Nanobody replacements against acyl-coenzyme A thioesterase THEM4

Target, bacterial acyl-coenzyme A thioesterase THEM4: MERRLPNSDWCYVCGENNPLGHHVVFTTDGERVRTRYKPEVHRQGYPGVVHGGVLCTILDETMGWSASLKSDRLYVTGELTVRFLRPMPAGTAMIIEGHAGSVTKRLAHVTGEVRDENGVVYATAAGKYLPLSAEKTKEVDDRLNYRPDTVSLFGREKQEE

Starting nanobody, numbered sequentially along the chain: QVQLVESGGGLVQPGRSLRLSCAASGYDISTSLMAWYRQAPGKQRELVASINDDEYTNYADSVKGRFTISRDNGKNTVYLQMNSLKPEDTAVYYCNVRYNNYWGQGTQVTVSS

A model of the two together, with the target as the first chain:
């Protein structure tokens, strides 16, 4: 069962109140982080093709959340490598997925993938993510937007079933 | 069928110790972030401690230095060693696979002066 992740109010990727952002909603099944996103016409690079940077920014955030599933920390990007396999036509509904491998106190190794609804892979990614302290994670988390269907993160109270 | 079964709770005096166990069946915990939660009467359930598959641990501030989470993947089991217990630790303690809905039924810990 997929559960919604919170958003950082003015984040370029997930921020619900950033008028210039992508407004991506992330979900998780407890193992992977996933989103569906259809880049609008103004997200293109060359005519008809989604800008590679759009894929990078969505992958980056997806992968950062994936590390959080293994640590109960928020992350900043240390390193992100993206391999572009195919140009993605503008208007293509994409599925972005992240999965954390090794997550230690120093570093998280995370992979990511962009594909369409038919399973065709357009990009892959590998990254190294650096944890915030517990204190800094709490400071940021106190300012995240939570909705009733949002999974409880970072030691928040659990009210469910 | 996934089951998490907690044990080791009881009634103890302040300052004493208990060790909780959580045995999992129907689910291999070896790659999971495992957690202990507790819920005191009239309060919301709170995260006490967690441990991932690389033995990265987190603790609530109220238990740091007193509680230790550990795992034995060979026994598919997670433990919570609770030392220097206080009346404020009185709660039902639950085992959980983090970010999933797999929960145990809980074990009562009562610390009474």
């Amino acid at each position: 069962m997929e559960r919604r992740l919170p958003n950082s109010d003015w984040c370029y990727v997930c921020g619900e109140n950033n008028p210039l952002g992508h407004h991506v909603v992330f979900t998780t099944d407890g193992e992977r982080v996933r989103t569906r996103y259809k880049p609008e016409v103004h997200r293109q690079g060359y005519p008809g093709v989604v800008h590679g940077g759009v894929l990078c920014t969505i992958l980056d955030e997806t992968m950062g959340w994936s590390a959080s599933l293994k640590s109960d920390r928020l992350y900043v990007t240390g390193e992100l490598t993206v391999r572009f396999l195919r140009p993605m036509p503008a208007g293509t509904a994409m599925i972005i997925e992240g999965h954390a491998g090794s997550v230690t106190k120093r570093l998280a190794h995370v992979t990511g993938e962009v594909r369409d609804e038919n399973g065709v892979v357009y990009a892959t990614a590998a990254g190294k993510y650096l944890p915030l302290s517990a204190e800094k994670t709490k400071e940021v988390d106190d300012r995240l937007n939570y909705r009733p269907d949002t999974v409880s993160l970072f030691g928040r109270e659990k009210q469910e079933e | 069928q996934v089951q998490l079964v907690e044990s080791g709770g009881g009634l103890v005096q302040p300052g004493r110790s208990l060790r909780l166990s959580c045995a999992a069946s129907g689910y291999d915990i070896s790659t999971s972030l495992m957690a202990w939660y507790r819920q005191a009467p009239g309060k919301q359930r709170e995260l006490v401690a967690s441990i991932n598959d690389d033995e990265y641990t987190n603790y609530a501030d109220s238990v740091k230095g007193r509680f230790t989470i550990s795992r034995d993947n060979g026994k598919n089991t997670v433990y919570l060693q609770m030392n220097s217990l206080k009346p404020e630790d009185t709660a039902v303690y639950y085992c959980n696979v983090r970010y999933n809905n797999y929960w145990g039924q809980g074990t009562q810990v009562t610390v009474s002066s």

All structures and binding outcomes here were computational predictions, and none was measured.

The starting nanobody served as the first template. One candidate changed its CDR2 residue Tyr56 to His. The tyrosine had rested against target Ser71, Thr104 and Lys105 and hydrogen-bonded to Arg73. With this replacement, the nanobody was predicted to bind far worse. No reliable bound arrangement emerged, perhaps because the smaller ring could not supply both the packing and the reach to Arg73.

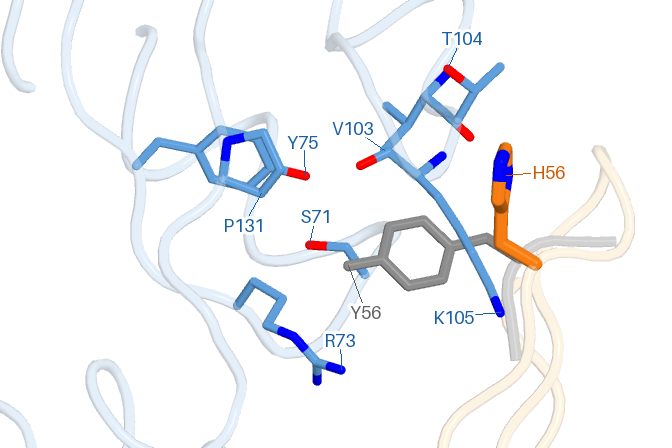
Tyr56 to His on the template's pose near target Ser71, Arg73 and Lys105, with the old side chain gray, the new one orange and target residues blue. The close-ups each come from a single predicted structure, whose polar contacts are dashed; some don't hold up in repeat predictions, and the text doesn't count them.

The next candidate combined Asn52 to Asp, Asp53 to Asn, Arg98 to Trp and Asn100 to Asp. In CDR2, Asn52 had hydrogen-bonded to the target backbone at Lys70 and Val103, and Asp53 had formed a salt bridge with Lys70. In CDR3, Arg98 had paired with target Asp72 and bonded to the Ser152 backbone, while Asn100 grazed target Asp29 and Gly30. Binding-wise, the variant was predicted to be severely impaired. It could not be placed with confidence. Losing the salt bridges was a plausible cause, but no replacement was isolated.

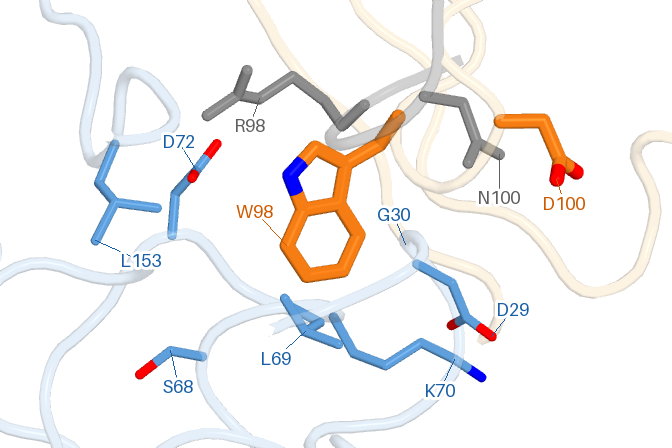
Arg98 to Trp and Asn100 to Asp on the template's pose, near target Asp29, Gly30 and Asp72.

Tyr56 to Gln was paired with Asn100 to Gly, replacing the ring beside target Thr104 and Lys105 and the light contact with Asp29 and Gly30. This was probably a much worse binder, according to the calculation. Its contacts were uncertain, and loss of aromatic packing was one possible explanation.

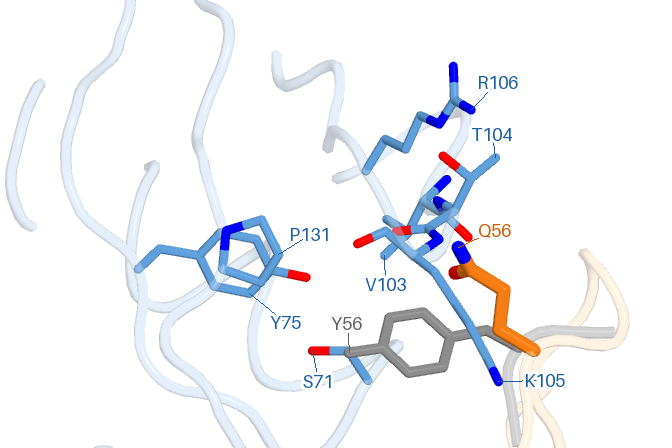
Tyr56 to Gln on the template's pose, near target Ser71, Thr104 and Lys105.

Asn52 to Val and Asp53 to Tyr replaced the amide that bonded to the target backbone and the acid that paired with target Lys70. The variant's computed binding was far weaker than the template's, and it found no dependable pose. Valine's inability to form side-chain hydrogen bonds may have mattered, as may the bulk of the tyrosine.

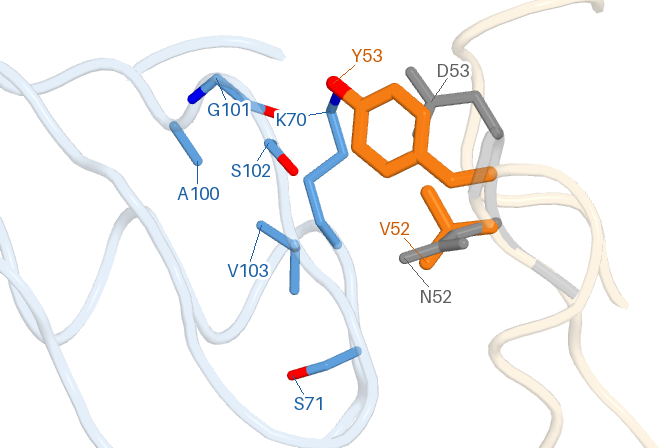
Asn52 to Val and Asp53 to Tyr on the template's pose, near target Lys70, Gly101 and Val103.

Asn58 to Ser shortened a CDR2 residue that had hydrogen-bonded to target Arg73 and the backbone of Ser71. Predicted binding under this replacement was impaired. The new contacts could not be established, but serine was probably too short to reach the same partners.

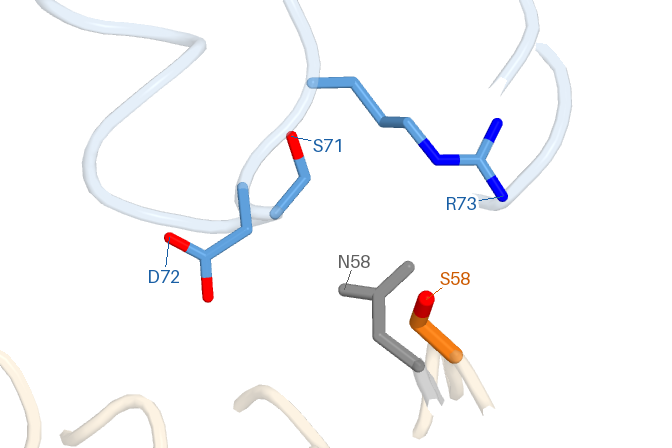
Asn58 to Ser beside target Ser71, Asp72 and Arg73.

Another candidate carried Asp28 to Thr, Ser32 to Ala, Glu55 to Asp and Asn100 to Val. Apart from Asn100 brushing target Asp29 and Gly30, none of the old residues had a lasting contact. With these replacements, the nanobody was expected to bind about equally well, so the starting design remained the template. Val100 settled against target Gly30 without evident benefit, and the others stayed out of the interface.

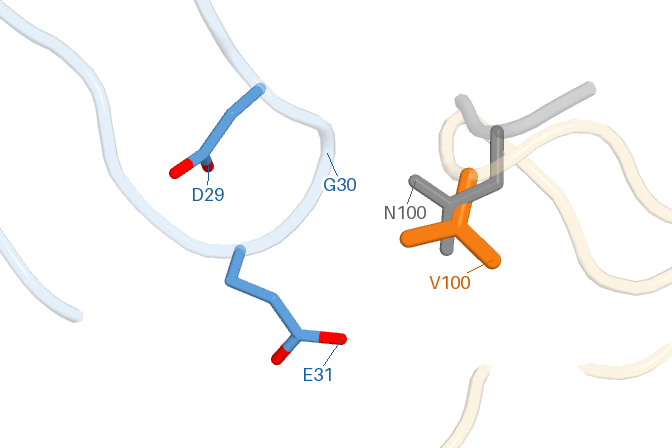
Asn100 to Val beside target Asp29, Gly30 and Glu31.

Leu33 to Tyr, in CDR1, came with Asn100 to Phe. The leucine had leaned on target Lys70, and the asparagine had skimmed Asp29 and Gly30. In terms of predicted binding, the variant was improved, and it became the template. Tyr33 lay along target residues Leu69 through Asp72 and hydrogen-bonded to Asp72, while Phe100 covered target Gly30 and Glu31. Elsewhere, binder Tyr99 gained a backbone hydrogen bond to target Arg3, binder Thr31 lost its bond to Lys70, and binder Glu46 came near the like-charged target Glu157. The larger rings probably filled the interface better, though their contributions could not be separated.

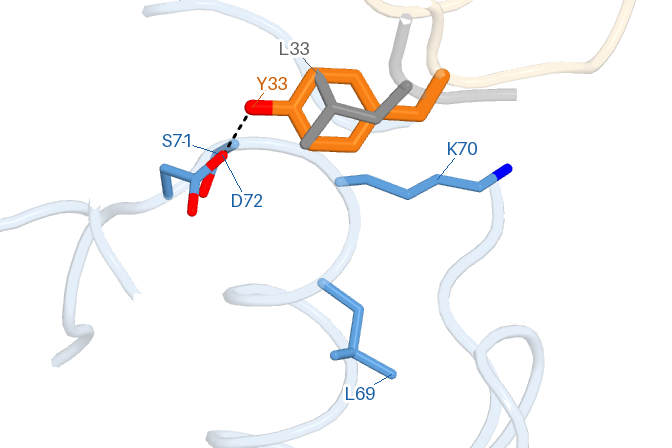
Leu33 to Tyr beside target Leu69, Lys70, Ser71 and Asp72.

Asn52 to Asp was then combined with Tyr99 to Asn. Asn52 had held the target backbone at Lys70 and Val103. Tyr99, in CDR3, had nestled among target Leu69, Val151 and Leu153, with hydrogen bonds to Asp72 and Arg3. The prediction marked this as probably a far worse binder, with no trustworthy pose. Losing a hydrogen-bond donor at position 52 or a ring from the hydrophobic patch could each have been responsible.

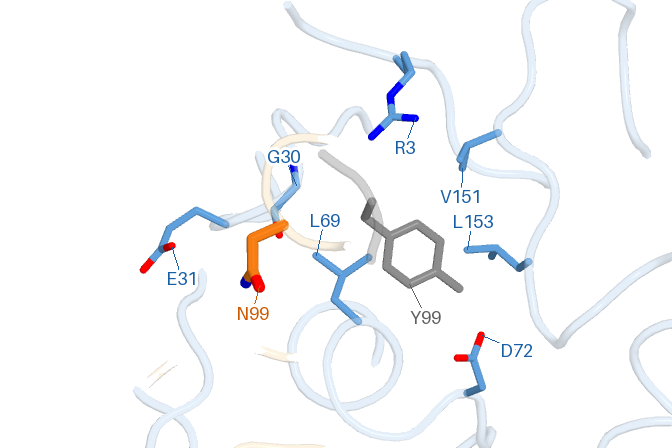
Tyr99 to Asn on the template's pose, near target Leu69, Val151 and Leu153.

Arg98 to Asn changed only the residue that formed a salt bridge with target Asp72. This variant's modelled binding was much weaker than that of the template. Its position on the target was unresolved, and the result suggested that Asp72 needed a long, positively charged partner.

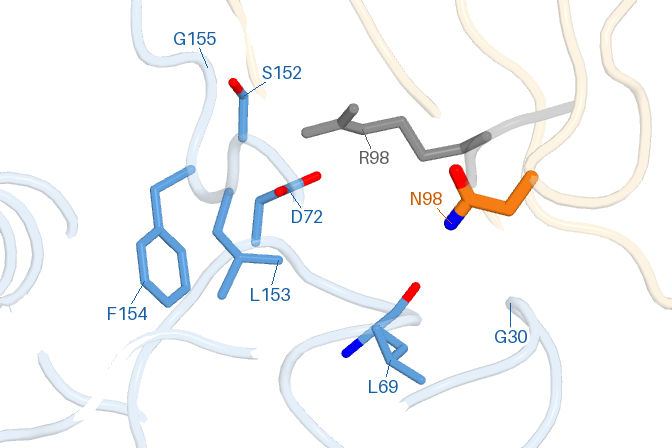
Arg98 to Asn on the template's pose, near target Asp72, Ser152 and Leu153.

Asp28 to Thr was tried alone, at a CDR1 position with no persistent target contact. Computed binding was improved, and the replacement entered the template. Thr28 made no steady contact either, although binder Glu46 no longer sat close to target Glu157. Local contacts did not explain the gain, and the same replacement had earlier been part of a neutral combination.

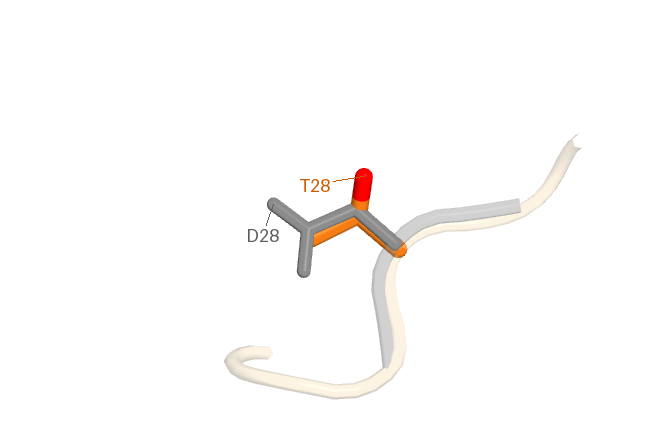
Asp28 to Thr, with no target residue near enough to be drawn.

Asn52 to His and Arg98 to Gly replaced the partners of the target's Lys70 and Val103 backbone and its Asp72 side chain. With both in place, the nanobody was predicted to bind far worse. No convincing complex formed. Losing the arginine's charge might have sufficed, leaving the histidine's effect unknown.

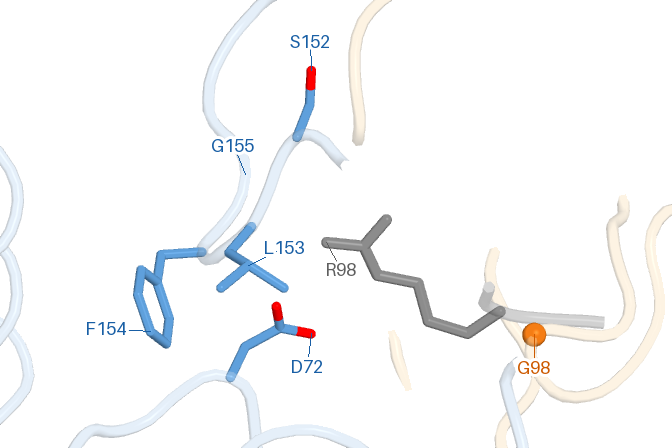
Arg98 to Gly on the template's pose, near target Asp72 and Ser152.

Tyr33 to Arg and Tyr99 to Phe altered the tyrosines that hydrogen-bonded to target Asp72. The former had also lain along target Leu69 to Ser71, and the latter against Leu69, Val151 and Leu153. Binding-wise, the modelled variant was greatly impaired, and its contacts were unreliable. Losing the hydroxyls or the ring at position 33 may have been the cause, but phenylalanine at 99 was not tested alone.

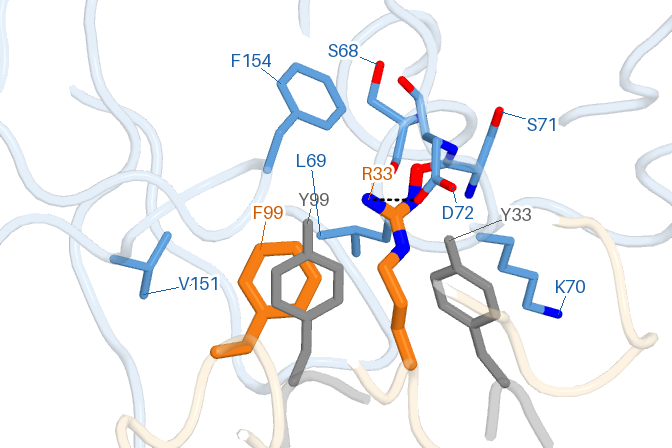
Tyr33 to Arg and Tyr99 to Phe near target Leu69, Asp72 and Val151.

Tyr56 to Gln was next made by itself. The tyrosine had pressed against target Ser71, Arg73, Thr104 and Lys105, with a hydrogen bond to Arg73. The calculation indicated that this was probably a much worse binder, and gave it no settled pose. Together with the histidine result, this implied that a smaller polar group could not stand in for the tyrosine.

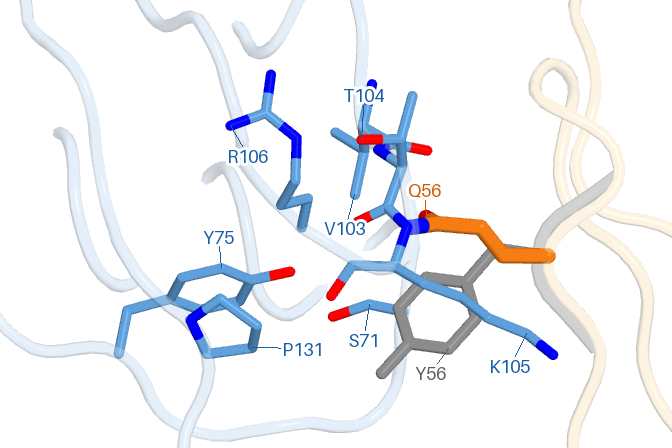
Tyr56 to Gln overlaid on the template's pose, beside target Ser71, Thr104 and Lys105.

Asp54 to Gln accompanied Tyr99 to Ser. Asp54, in CDR2, had touched the target strand at Val103 and Thr104 and bonded to the Val103 backbone, while Tyr99 had occupied the patch around target Leu69 and Leu153. Binding of this variant was predicted to be far weaker than the template's. No pose was secure. Serine probably left the patch uncovered, although the longer glutamine may also have fitted the strand poorly.

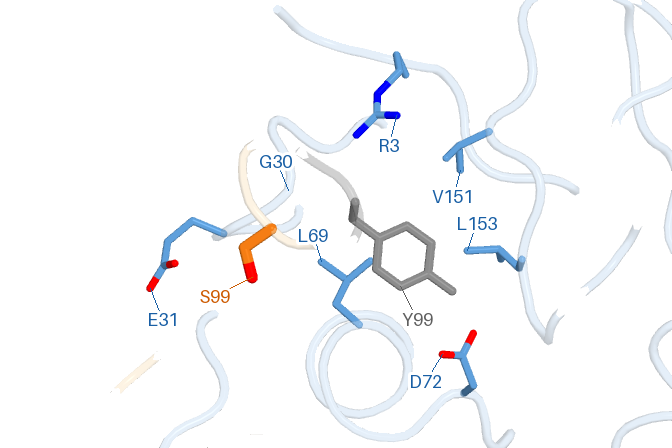
Tyr99 to Ser on the template's pose, near target Leu69, Val151 and Leu153.

Asp53 to Lys reversed the charge of the CDR2 residue that paired with target Lys70. Under this replacement, predicted binding was improved, and the candidate became the template. Lys53 hydrogen-bonded to the backbone of target Gly101, and binder Asp54 gained contact with Ser102. Binder Tyr99 exchanged its Asp72 contacts for packing against Gly30 and a bond to the Leu69 backbone, while binder Leu47 left target Gly155. Closer engagement of the target strand apparently outweighed the salt bridge, which can be worth little when exposed to water.

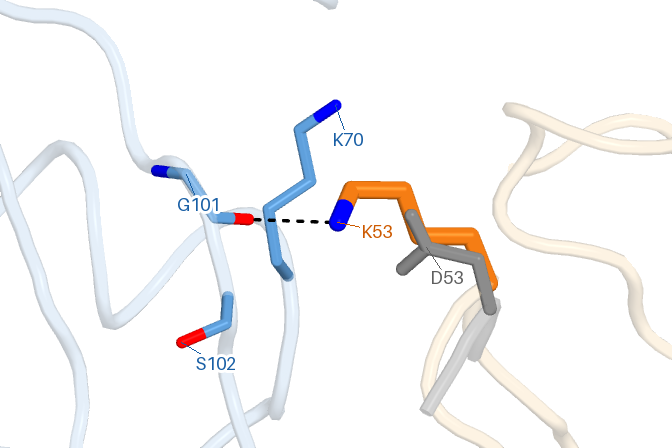
Asp53 to Lys beside target Lys70, Gly101 and Ser102.

Thr31 to Ser removed a methyl group from a CDR1 residue that by then had no regular target contact. With this replacement, the nanobody was expected to bind about equally well, and the template was unchanged. Ser31 also stayed clear of the target, which probably explained the tolerance.

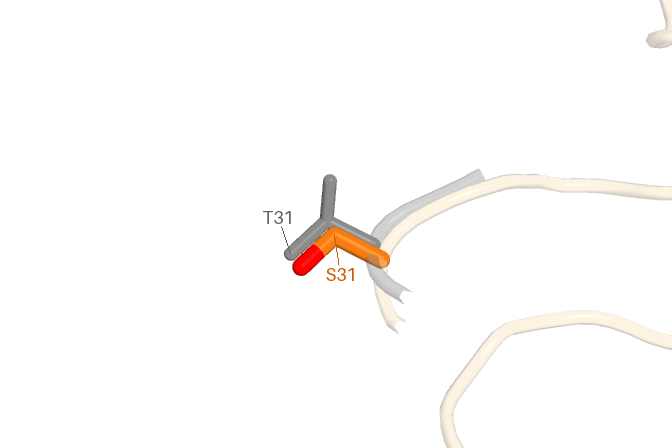
Thr31 to Ser, with no target residue close enough to appear.

Glu55 to Gly removed a CDR2 side chain that had no stable contact with the target. In predicted binding, the variant was severely impaired, and it could not be positioned reliably. The contacts offered no explanation, though glycine might have loosened the loop in this particular sequence.

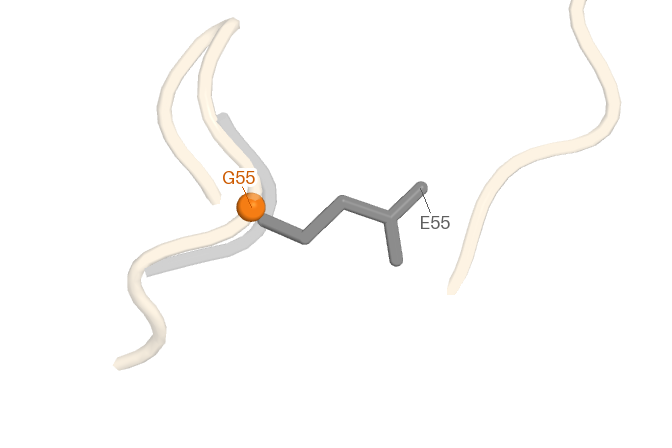
Glu55 to Gly on the template's pose, with no target residue near enough to show.

Ile29 to Leu and Ser32 to Ala in CDR1 were combined with Glu55 to Gly and Thr57 to Ala in CDR2. Thr57 had lightly brushed target Lys105, and the others had no steady contacts. This was computed to be probably a better binder, and all four replacements were kept. None of the new residues held a target contact, and packing was lost between binder Tyr33 and target Ser71 and between binder Tyr56 and target Val103. The contacts did not account for the gain. An effect on loop shape was possible, and the effect of Gly55 appeared to depend on the accompanying replacements.

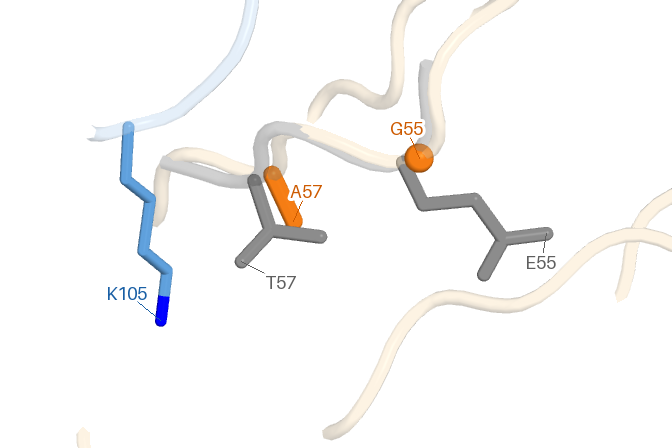
Thr57 to Ala and Glu55 to Gly, with target Lys105.

That candidate was the best overall, predicted to bind far better than the start, with moderate confidence in its modelled interface. It carried Asp28 to Thr, Ile29 to Leu, Ser32 to Ala, Leu33 to Tyr, Asp53 to Lys, Glu55 to Gly, Thr57 to Ala and Asn100 to Phe.

Final nanobody: QVQLVESGGGLVQPGRSLRLSCAASGYTLSTAYMAWYRQAPGKQRELVASINKDGYANYADSVKGRFTISRDNGKNTVYLQMNSLKPEDTAVYYCNVRYFNYWGQGTQVTVSS

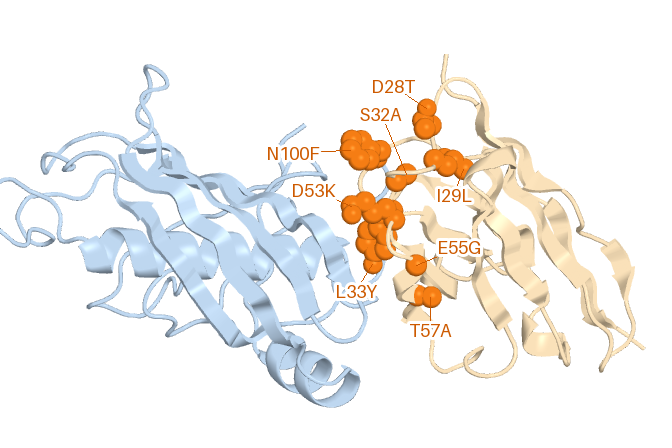
The whole final complex, with the target pale blue, the nanobody pale orange and side chains that differ from the start as orange spheres.

The predictions favored a binder that gripped target Leu69 to Arg73 and the strand from Gly101 to Thor104. In CDR2, this meant tyrosine at 56 for packing and a bond to target Arg73, asparagine at 58 to reach the Ser71 backbone, and lysine over aspartate at 53 to reach the Gly101 backbone. In CDR3, it meant arginine at 98 opposite target Asp72. Evidence from combined replacements also favored short backbone-binding side chains at binder Asn52 and Asp54, tyrosine at 99 against target Leu69, Val151 and Leu153, and aromatic rings at binder positions 33 and 100, beside target Lys70 and Gly30.

The predictions disfavored shrinking binder Tyr56 or Asn58 and removing the charge of Arg98, along with every combination that altered Asn52 or Tyr99. Positions outside the interface also mattered: glycine at 55 was disfavored alone and accepted only alongside other loop replacements.